# Mutating an antibody Fv against a four-helix bundle

The target was a four-helix bundle protein from a Gemmatimonadaceae bacterium: MQDHTKLLVWRKARALTVSVKEIARTFPPTLAPGLRAQLMRSTMSISATIAEGAGRATRVDFARFVTMAASSATETEHHLTVAGDLGLVEIGIVSRLVDRVVEVRRMLYGLHRALIAADEEEPREPTKSKPPNPAEPERRSDAL

The starting binder was an antibody Fv: VH: EVQLQQSGPELVKPGASVKISCKASGYIFTLLGMNWMKQSPEKSLEWIGEIDPLDDETTDNQKFKAKATLTVDKSSSTAYMQLKSLTSEDSAVYYCARGLIDYWGQGTSVTVSS VL: DIVLTQSPASLAVSLGQRATISCRASESVKGRVFESFQWYQQKPGQPPKVLIYAATKLASGVPARFSGSGSGTDFSLNIHPVEEDDIAMYFCQQNHNGRGTFGGGTKLEIK

The two are predicted to dock like this:
């Protein structure tokens, strides 16, 4: 379990959400009516999923959430690109926001690799899911 | 209406420093970088560097790295460029420009004379 | 850094004719979202004014007689028909990977 507020990738994803909200506020309500909601959902999911994953008990679980956050970053890049294609956002702003999303996604891939590598180098302690039986010696194999 | 308002002309002596300001309005200051350019009468435009107002990170032209320092004040939506150890070769018009270099400030003339 | 080679350095064109300015980049300026390649007009005592951005897109308020073409490494600005108001310096610029460079400029005159 890690404190997500100390992760640089979480802080960058949070800042990205604020920037995307400022742009989404300018979308005309009748033009591409679902895109605004989808963009905000995918963007907010990046930081939210990192925070949830950091609260998980194992590195493997955290790595799974990191992959999900990276998928949300990919979706956000798509929605920003479409917003630019539709003329909803200035192309320079789209490019800057896409660069930030790509940076966050690269950091998430790096975090995923680090979590998997650390898990492989350190023998996993058996999960204590049942008490030892005093009458029988028990071979222990626990995750955690 | 995007506007970039630069500080006024500077007449300075060799060896001095000058700090040029660029106040932005008409857009969200943290969404785009701020670029700085030099233009002397006999030379084409030269890019000095860019600062990202969100995190204060800079990308600098190596030629100007020892000469120019870029900063921002997010609360006033103002970018700054400090030029130090001025020589006659630094006499030029200096511009700020946002983002993909689409809106330019009006320019700040810096004249270095003894 | 990406070097922009702009040609010609000086161009004289009759009113109503076509002016073509070329710019070649030392490496491709294609990006993920768009090509960050711009054309500017600069009149004496004024800052540069963007004419074309993203290689081919006409900036707001710019007359349709200006057009940009090209992709990757080879770009052109066309002015047709040339008008007296077009007497100016013209610059190409790229900002690929956030490290901007400018062409050497082209002086347009009416003959």
């Amino acid at each position: 379990m890690q404190d997500h507020t100390k992760l640089l990738v979480w802080r960058k994803a949070r800042a990205l959400t604020v920037s995307v909200k400022e742009i989404a506020r300018t979308f005309p309500p009748t033009l591409a009516p679902g895109l605004r909601a989808q963009l905000m959902r995918s963007t907010m999911s990046i930081s939210a999923t990192i925070a949830e994953g950091a609260g998980r008990a194992t590195r493997v679980d955290f790595a799974r959430f990191v992959t999900m956050a990276a998928s949300s970053a990919t979706e956000t890049e798509h929605h920003l690109t479409v917003a630019g294609d539709l003329g909803l956002v200035e192309i320079g702003i789209v490019s800057r926001l896409v660069d930030r999303v790509v940076e966050v996604r690269r950091m998430l891939y790096g975090l995923h690799r680090a979590l998997i590598a650390a898990d492989e180098e350190e023998p996993r302690e058996p999960t204590k899911s049942k008490p030892p039986n005093p009458a029988e010696p028990e071979r222990r194999s626990d995750a955690l | 209406e995007v506007q970039l308002q630069q500080s006024g002309p500077e007449l300075v002596k060799p060896g001095a420093s000058v700090k040029i300001s660029c106040k932005a309005s008409g857009y969200i200051f943290t969404l785009l970088g701020m670029n700085w350019m030099k233009q002397s009468p006999e030379k084409s435009l030269e890019w000095i560097g860019e600062i990202d107002p969100l995190d204060d990170e800079t990308t600098d032209n190596q030629k100007f790295k020892a000469k120019a320092t870029l900063t921002v004040d997010k609360s006033s939506s103002t970018a700054y460029m400090q030029l130090k150890s001025l020589t006659s070769e630094d006499s030029a018009v200096y511009y700020c420009a946002r983002g993909l270099i689409d809106y330019w400030g009006q320019g700040t003339s810096v004249t270095v004379s003894s | 850094d990406i070097v922009l080679t702009q040609s010609p350095a000086s161009l004289a064109v009759s009113l109503g004719q076509r002016a073509t300015i070329s710019c070649r980049a030392s490496e491709s300026v294609k990006g993920r979202v768009f090509e960050s390649f711009q054309w500017y007009q600069q009149k004496p005592g004024q800052p540069p004014k963007v004419l074309i951005y993203a290689a081919t897109k006409l900036a707001s308020g710019v007359p349709a007689r200006f057009s940009g073409s090209g992709s990757g490494t080879d770009f052109s600005l066309n002015i047709h028909p040339v008008e007296e108001d077009d007497i100016a310096m013209y610059f190409c610029q790229q900002n690929h990977n956030g490290r901007g460079t400018f062409g050497g400029g082209t002086k347009l005159e009416i003959k």

Antibody residues carry the prefix H: (heavy) or L: (light) and are numbered sequentially along each chain; target residues have no prefix.

The site was almost entirely helical. The light chain covered Ile91, Val94, Ser95 and Val98, while the heavy chain lay against Ser19, Ile23, Gly92 and Ile93. Charged residues, including Glu77, Glu90, Arg96 and Arg100, offered salt bridges. All structures and outcomes here reflect a computational model's view of the interface rather than laboratory measurement.

## Round 1: H:E57W

H:Glu57 in CDR-H2 only grazed Lys12. The predicted effect of H:E57W on binding was strongly detrimental. The variant could not be placed reliably on the target, so no contacts were available to explain the result.

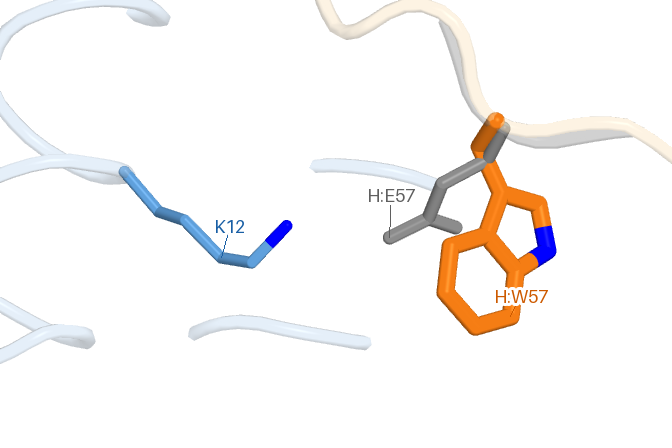
H:E57W near Lys12, overlaid on the earlier pose, with the old side chain gray, the new one orange and the target residue blue. Dashes in these pictures mark polar contacts in a single prediction; the description keeps to bonds found in a majority of the models.

## Round 2: L:G98R

L:Gly98 in CDR-L3 had no persistent target contact. When L:G98R was evaluated, the prediction was favorable, and the variant became the baseline. The arginine lay against Arg96, while the H:Glu50 salt bridge to Arg96 and the H:Thr30 backbone hydrogen bond to Arg100 disappeared. Added packing may have outweighed these losses and the repulsion between like charges.

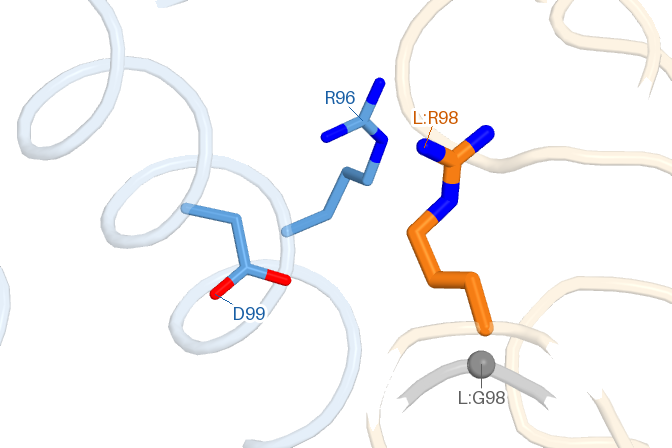
L:G98R with target Arg96 and Asp99.

## Round 3: H:D52N

H:Asp52 in CDR-H2 formed salt bridges with Arg96 and Arg100. Modelling placed H:D52N below the baseline. Asparagine held neither partner, and L:Val33 lost Ser95, although the H:Gly99 backbone gained a hydrogen bond to Arg96. Since the two side chains are similar in size, the missing charge was the likely cause.

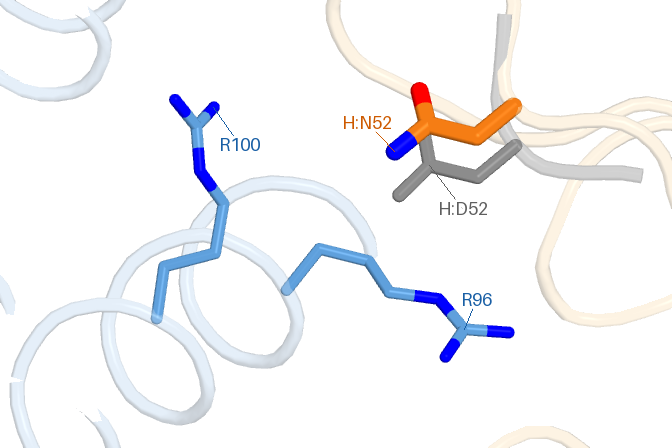
H:D52N with target Arg96 and Arg100.

## Round 4: L:F34M

L:Phe34 in CDR-L1 rested on Ile91 and Ser95. Relative to the baseline, L:F34M was predicted to favor complex formation, and it was kept. Methionine retained both contacts, and L:Arg32 now reached Val98. A slimmer nonpolar side chain may have fitted the helix better than the ring.

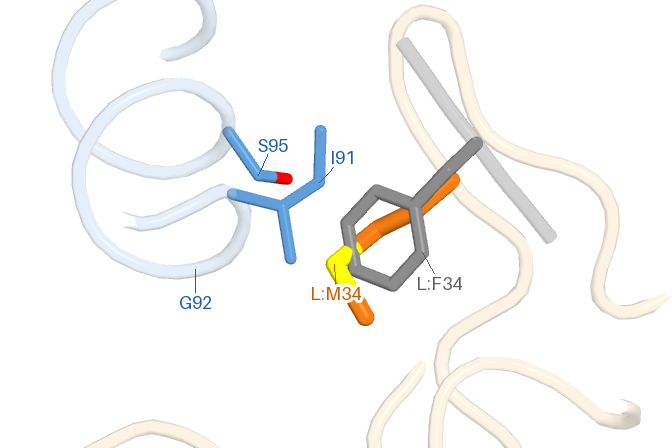
L:F34M with target Ile91, Gly92 and Ser95.

## Round 5: H:I28T

H:Ile28 in CDR-H1 leaned on Glu22. H:I28T was likely a wash and was not adopted. Threonine still met Glu22, suggesting that this contact did not require a large hydrophobic group. Elsewhere, H:Asp55 gained a salt bridge to Lys12, H:Glu57 approached the like-charged Glu103, and H:Leu31 lost Ile93.

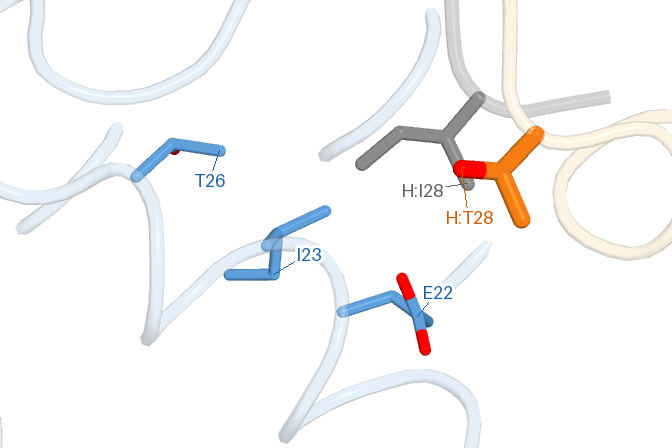
H:I28T with target Glu22, Ile23 and Thr26.

## Round 6: H:R98Y/H:L100A

In CDR-H3, H:Arg98 paired with Glu90, and H:Leu100 covered Gly92. The computed effect of H:R98Y/H:L100A was strongly detrimental. Neither replacement maintained a target contact, and new polar contacts from H:Leu31, H:Glu50 and H:Asp55 apparently did not compensate. The lost salt bridge, the lost packing or both could have been responsible.

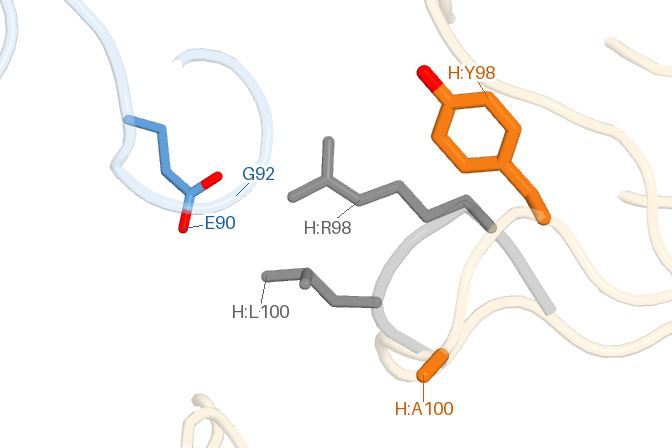
H:R98Y/H:L100A with target Glu90 and Gly92.

## Round 7: H:L54M/H:R98E

H:Leu54 in CDR-H2 touched Ala15 and Arg100, while H:Arg98 bridged to Glu90. For H:L54M/H:R98E, the prediction was very unfavorable. Methionine preserved leucine's contacts, but glutamate found no partner, and H:Leu31 and H:Leu32 lost Ile23 and Ile93, respectively. Charge reversal beside Glu90 was the more plausible cause, though it was not tested alone.

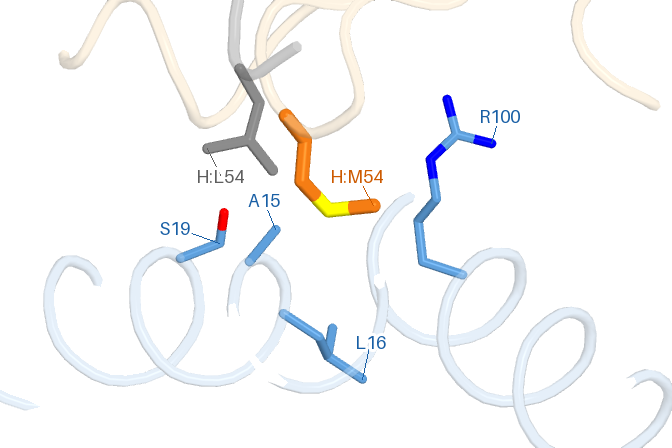
H:L54M with target Ala15, Leu16, Ser19 and Arg100.

## Round 8: H:I101A/L:M34L

H:Ile101 in CDR-H3 made no lasting target contact, whereas L:Met34 lay on Ile91 and Ser95. The calculation placed H:I101A/L:M34L above the baseline, and both mutations were carried forward. Alanine remained unengaged and leucine kept the same partners, so the contacts neither explained the gain nor assigned it to one mutation.

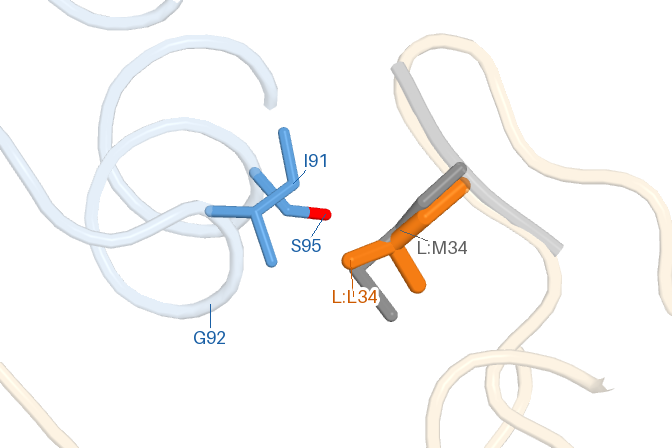
L:M34L with target Ile91, Gly92 and Ser95.

## Round 9: H:L54Q/L:L34Q

H:Leu54 contacted Ala15 and Arg100, and L:Leu34 contacted Ile91 and Ser95. Relative to the baseline, H:L54Q/L:L34Q was predicted to strongly disfavor complex formation. H:Gln54 kept Ala15 and hydrogen-bonded to Ser19 but left Arg100; L:Gln34 kept only Ile91. Amides are costly to remove from water, and either may have recovered too little in return.

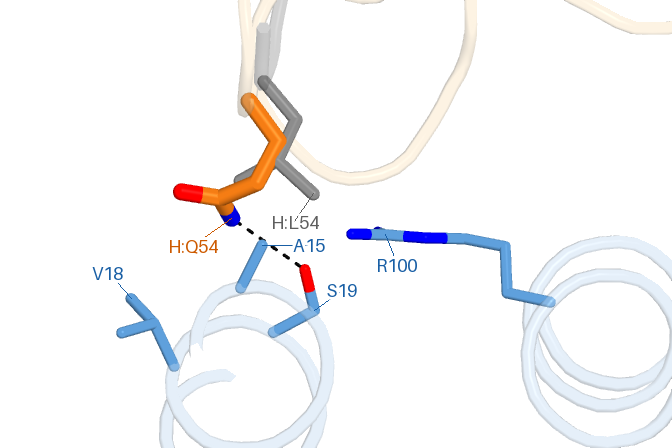
H:L54Q with target Ala15, Val18, Ser19 and Arg100.

## Round 10: H:L31H

H:Leu31 in CDR-H1 sat among Ser19, Ile23 and Ile93. H:L31H was likely a setback. Histidine retained both isoleucines, reached Glu22 and hydrogen-bonded to the Ser19 backbone, while H:Thr30 gained hydrogen bonds to Glu22 and Arg100. These additions perhaps failed to repay the cost of setting a polar ring against nonpolar side chains.

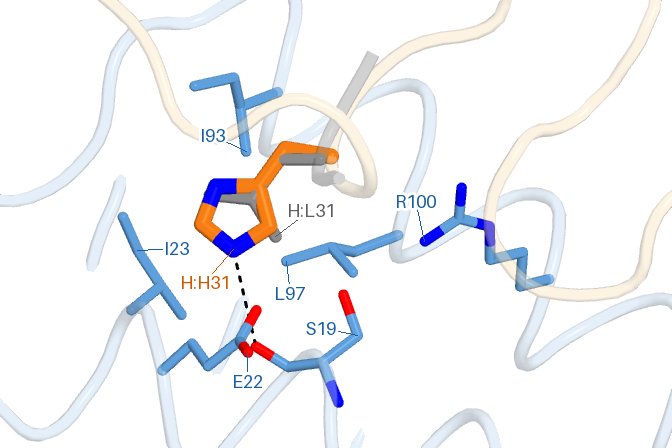
H:L31H with target Ser19, Glu22, Ile23 and Ile93.

## Round 11: H:R98Y/L:R32P

H:Arg98 paired with Glu90, while L:Arg32 in CDR-L1 paired with Glu77 and lay across Val98 and Val102, near Arg105. The modelled effect of H:R98Y/L:R32P was severely detrimental. No dependable arrangement of the complex emerged. Removing both arginines was a plausible cause, and proline may also have distorted its loop.

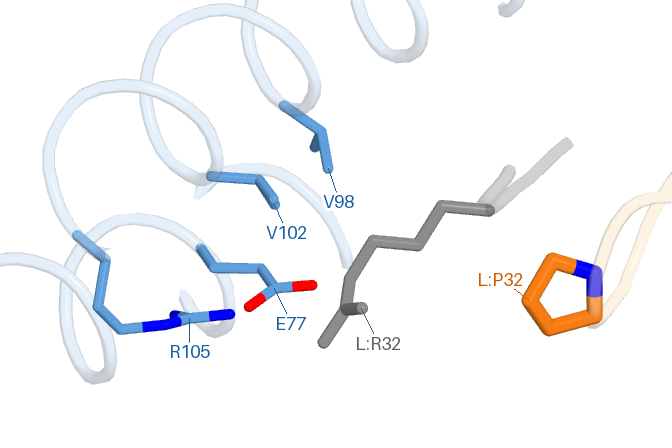
L:R32P overlaid on the earlier pose, with target Glu77, Val98, Val102 and Arg105.

## Round 12: L:Y53R

The framework residue L:Tyr53 only brushed Ile91 in the baseline. On evaluation, L:Y53R was predicted to be unfavorable. Arginine established no consistent contact. So small a change in contacts explained little, although a charge may have been unwelcome beside Ile91.

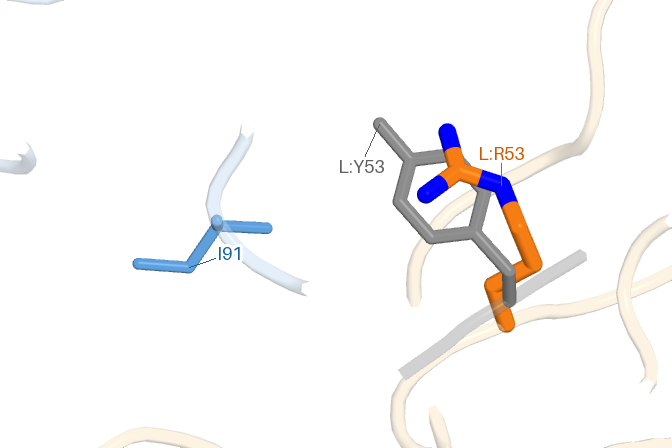
L:Y53R with target Ile91.

## Round 13: L:R32F

L:Arg32 combined its Glu77 salt bridge with packing against Val98 and Val102, close to the positive Arg105. Modelling put L:R32F far below the baseline. Phenylalanine preserved the valine contacts and removed the like-charge pairing, but gave up Glu77. The salt bridge therefore appeared to outweigh any repulsion from Arg105.

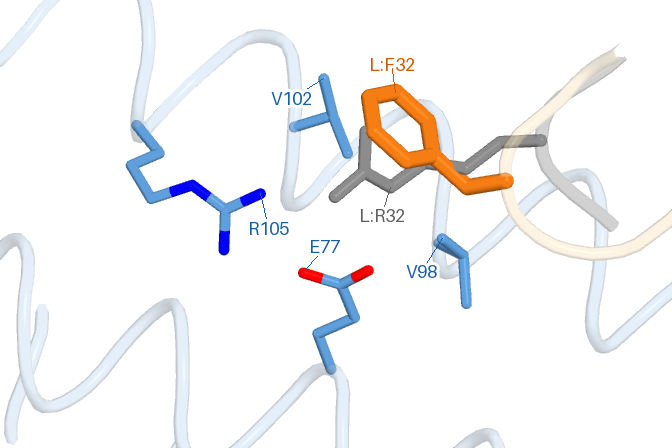
L:R32F with target Glu77, Val98, Val102 and Arg105.

## Round 14: L:L34N

L:Leu34 rested against Ile91 and Ser95. Compared with the baseline, L:L34N was computed to make complex formation much less favorable. Asparagine kept Ile91 and hydrogen-bonded to Ser95, and L:Tyr53 settled onto Ile91. The hydrogen bond seemed a poor substitute for nonpolar bulk, consistent with the glutamine variant of round 9.

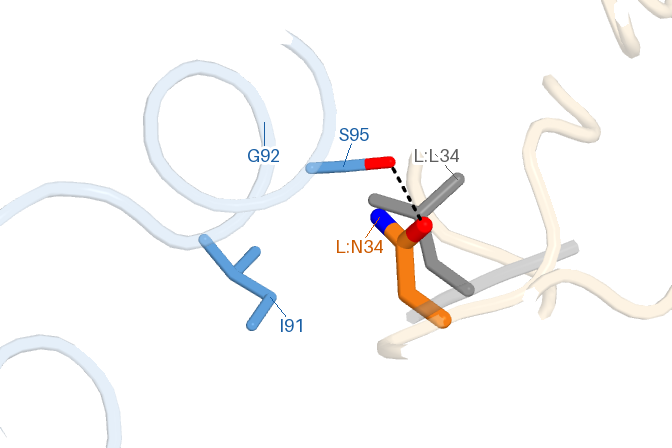
L:L34N with target Ile91, Gly92 and Ser95.

## Round 15: H:L32I/H:D55E

H:Leu32 in CDR-H1 pressed against Ile93 and Arg96, while H:Asp55 in CDR-H2 had no regular partner in this baseline. H:L32I/H:D55E was likely a major setback. Glutamate gained a salt bridge to Arg100, but isoleucine only skimmed Gly92 and Arg96. Branching nearer the backbone may have spoiled the fit, although the two effects could not be separated.

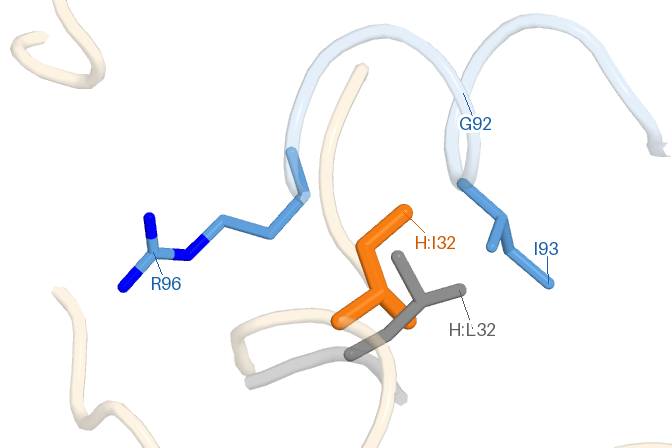
H:L32I with target Gly92, Ile93 and Arg96.

## Round 16: H:L32F/L:K57L

H:Leu32 lay against Ile93 and Arg96, and L:Lys57 in CDR-L2 scarcely reached Ile91. The predicted effect of H:L32F/L:K57L was strongly detrimental. The variant's position on the target was too uncertain to assign contacts. The larger ring might have crowded the helix, but a cost from replacing the lysine could not be excluded.

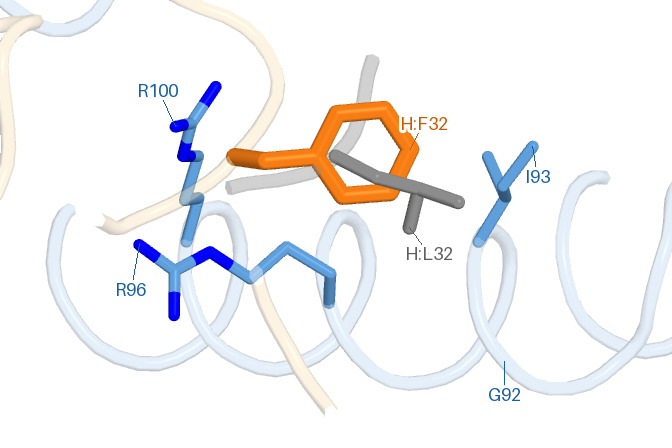
H:L32F with target Gly92, Ile93, Arg96 and Arg100.

## Round 17: H:L54A

H:Leu54 touched Ala15 and Arg100. The prediction for H:L54A was neutral, and the baseline stood. Alanine made only glancing contact with Ala15, Ser19 and Arg100, and H:Asp52 lost its bridge to Arg100. Both that bridge and the leucine's bulk appeared dispensable in this setting.

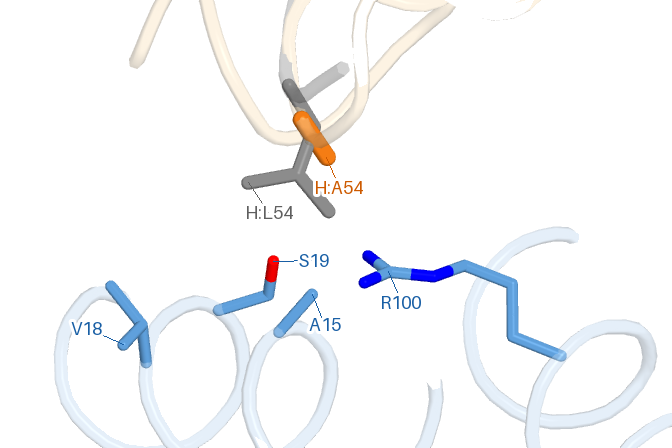
H:L54A with target Ala15, Val18, Ser19 and Arg100.

## The final design and the target's preferences

The best design overall came from round 8: VH: EVQLQQSGPELVKPGASVKISCKASGYIFTLLGMNWMKQSPEKSLEWIGEIDPLDDETTDNQKFKAKATLTVDKSSSTAYMQLKSLTSEDSAVYYCARGLADYWGQGTSVTVSS VL: DIVLTQSPASLAVSLGQRATISCRASESVKGRVLESFQWYQQKPGQPPKVLIYAATKLASGVPARFSGSGSGTDFSLNIHPVEEDDIAMYFCQQNHNRRGTFGGGTKLEIK

It differed from the start by H:I101A/L:F34L/L:G98R and was predicted to bind far better, with a confidently modelled interface.

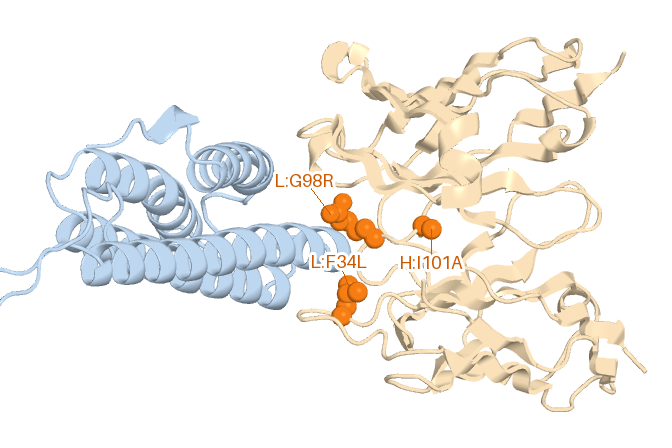
The final complex, with the target pale blue, the binder pale orange and the side chains that differ from the start as orange spheres.

The predictions favored complementary charges at specific positions: arginine at L:32 facing Glu77, and aspartate at H:52 facing Arg96 and Arg100. Arginine at H:98, opposite Glu90, probably belonged with them, though it was changed only in double mutants. Arginine also surpassed glycine at L:98, despite lying against Arg96.

Between these charges, the predictions favored aliphatic packing: leucine or methionine at L:34 over Ile91 and Ser95, leucine at H:31 against Ile23 and Ile93, and, less certainly, leucines at H:32 and H:100. Smaller side chains were tolerated at H:28 and H:54.

The changes to avoid, on this computed evidence, were polar residues at L:34 or H:31, removal of the paired charges, tryptophan at H:57 and arginine at L:53. New hydrogen bonds did not make up for lost nonpolar character or a lost complementary charge.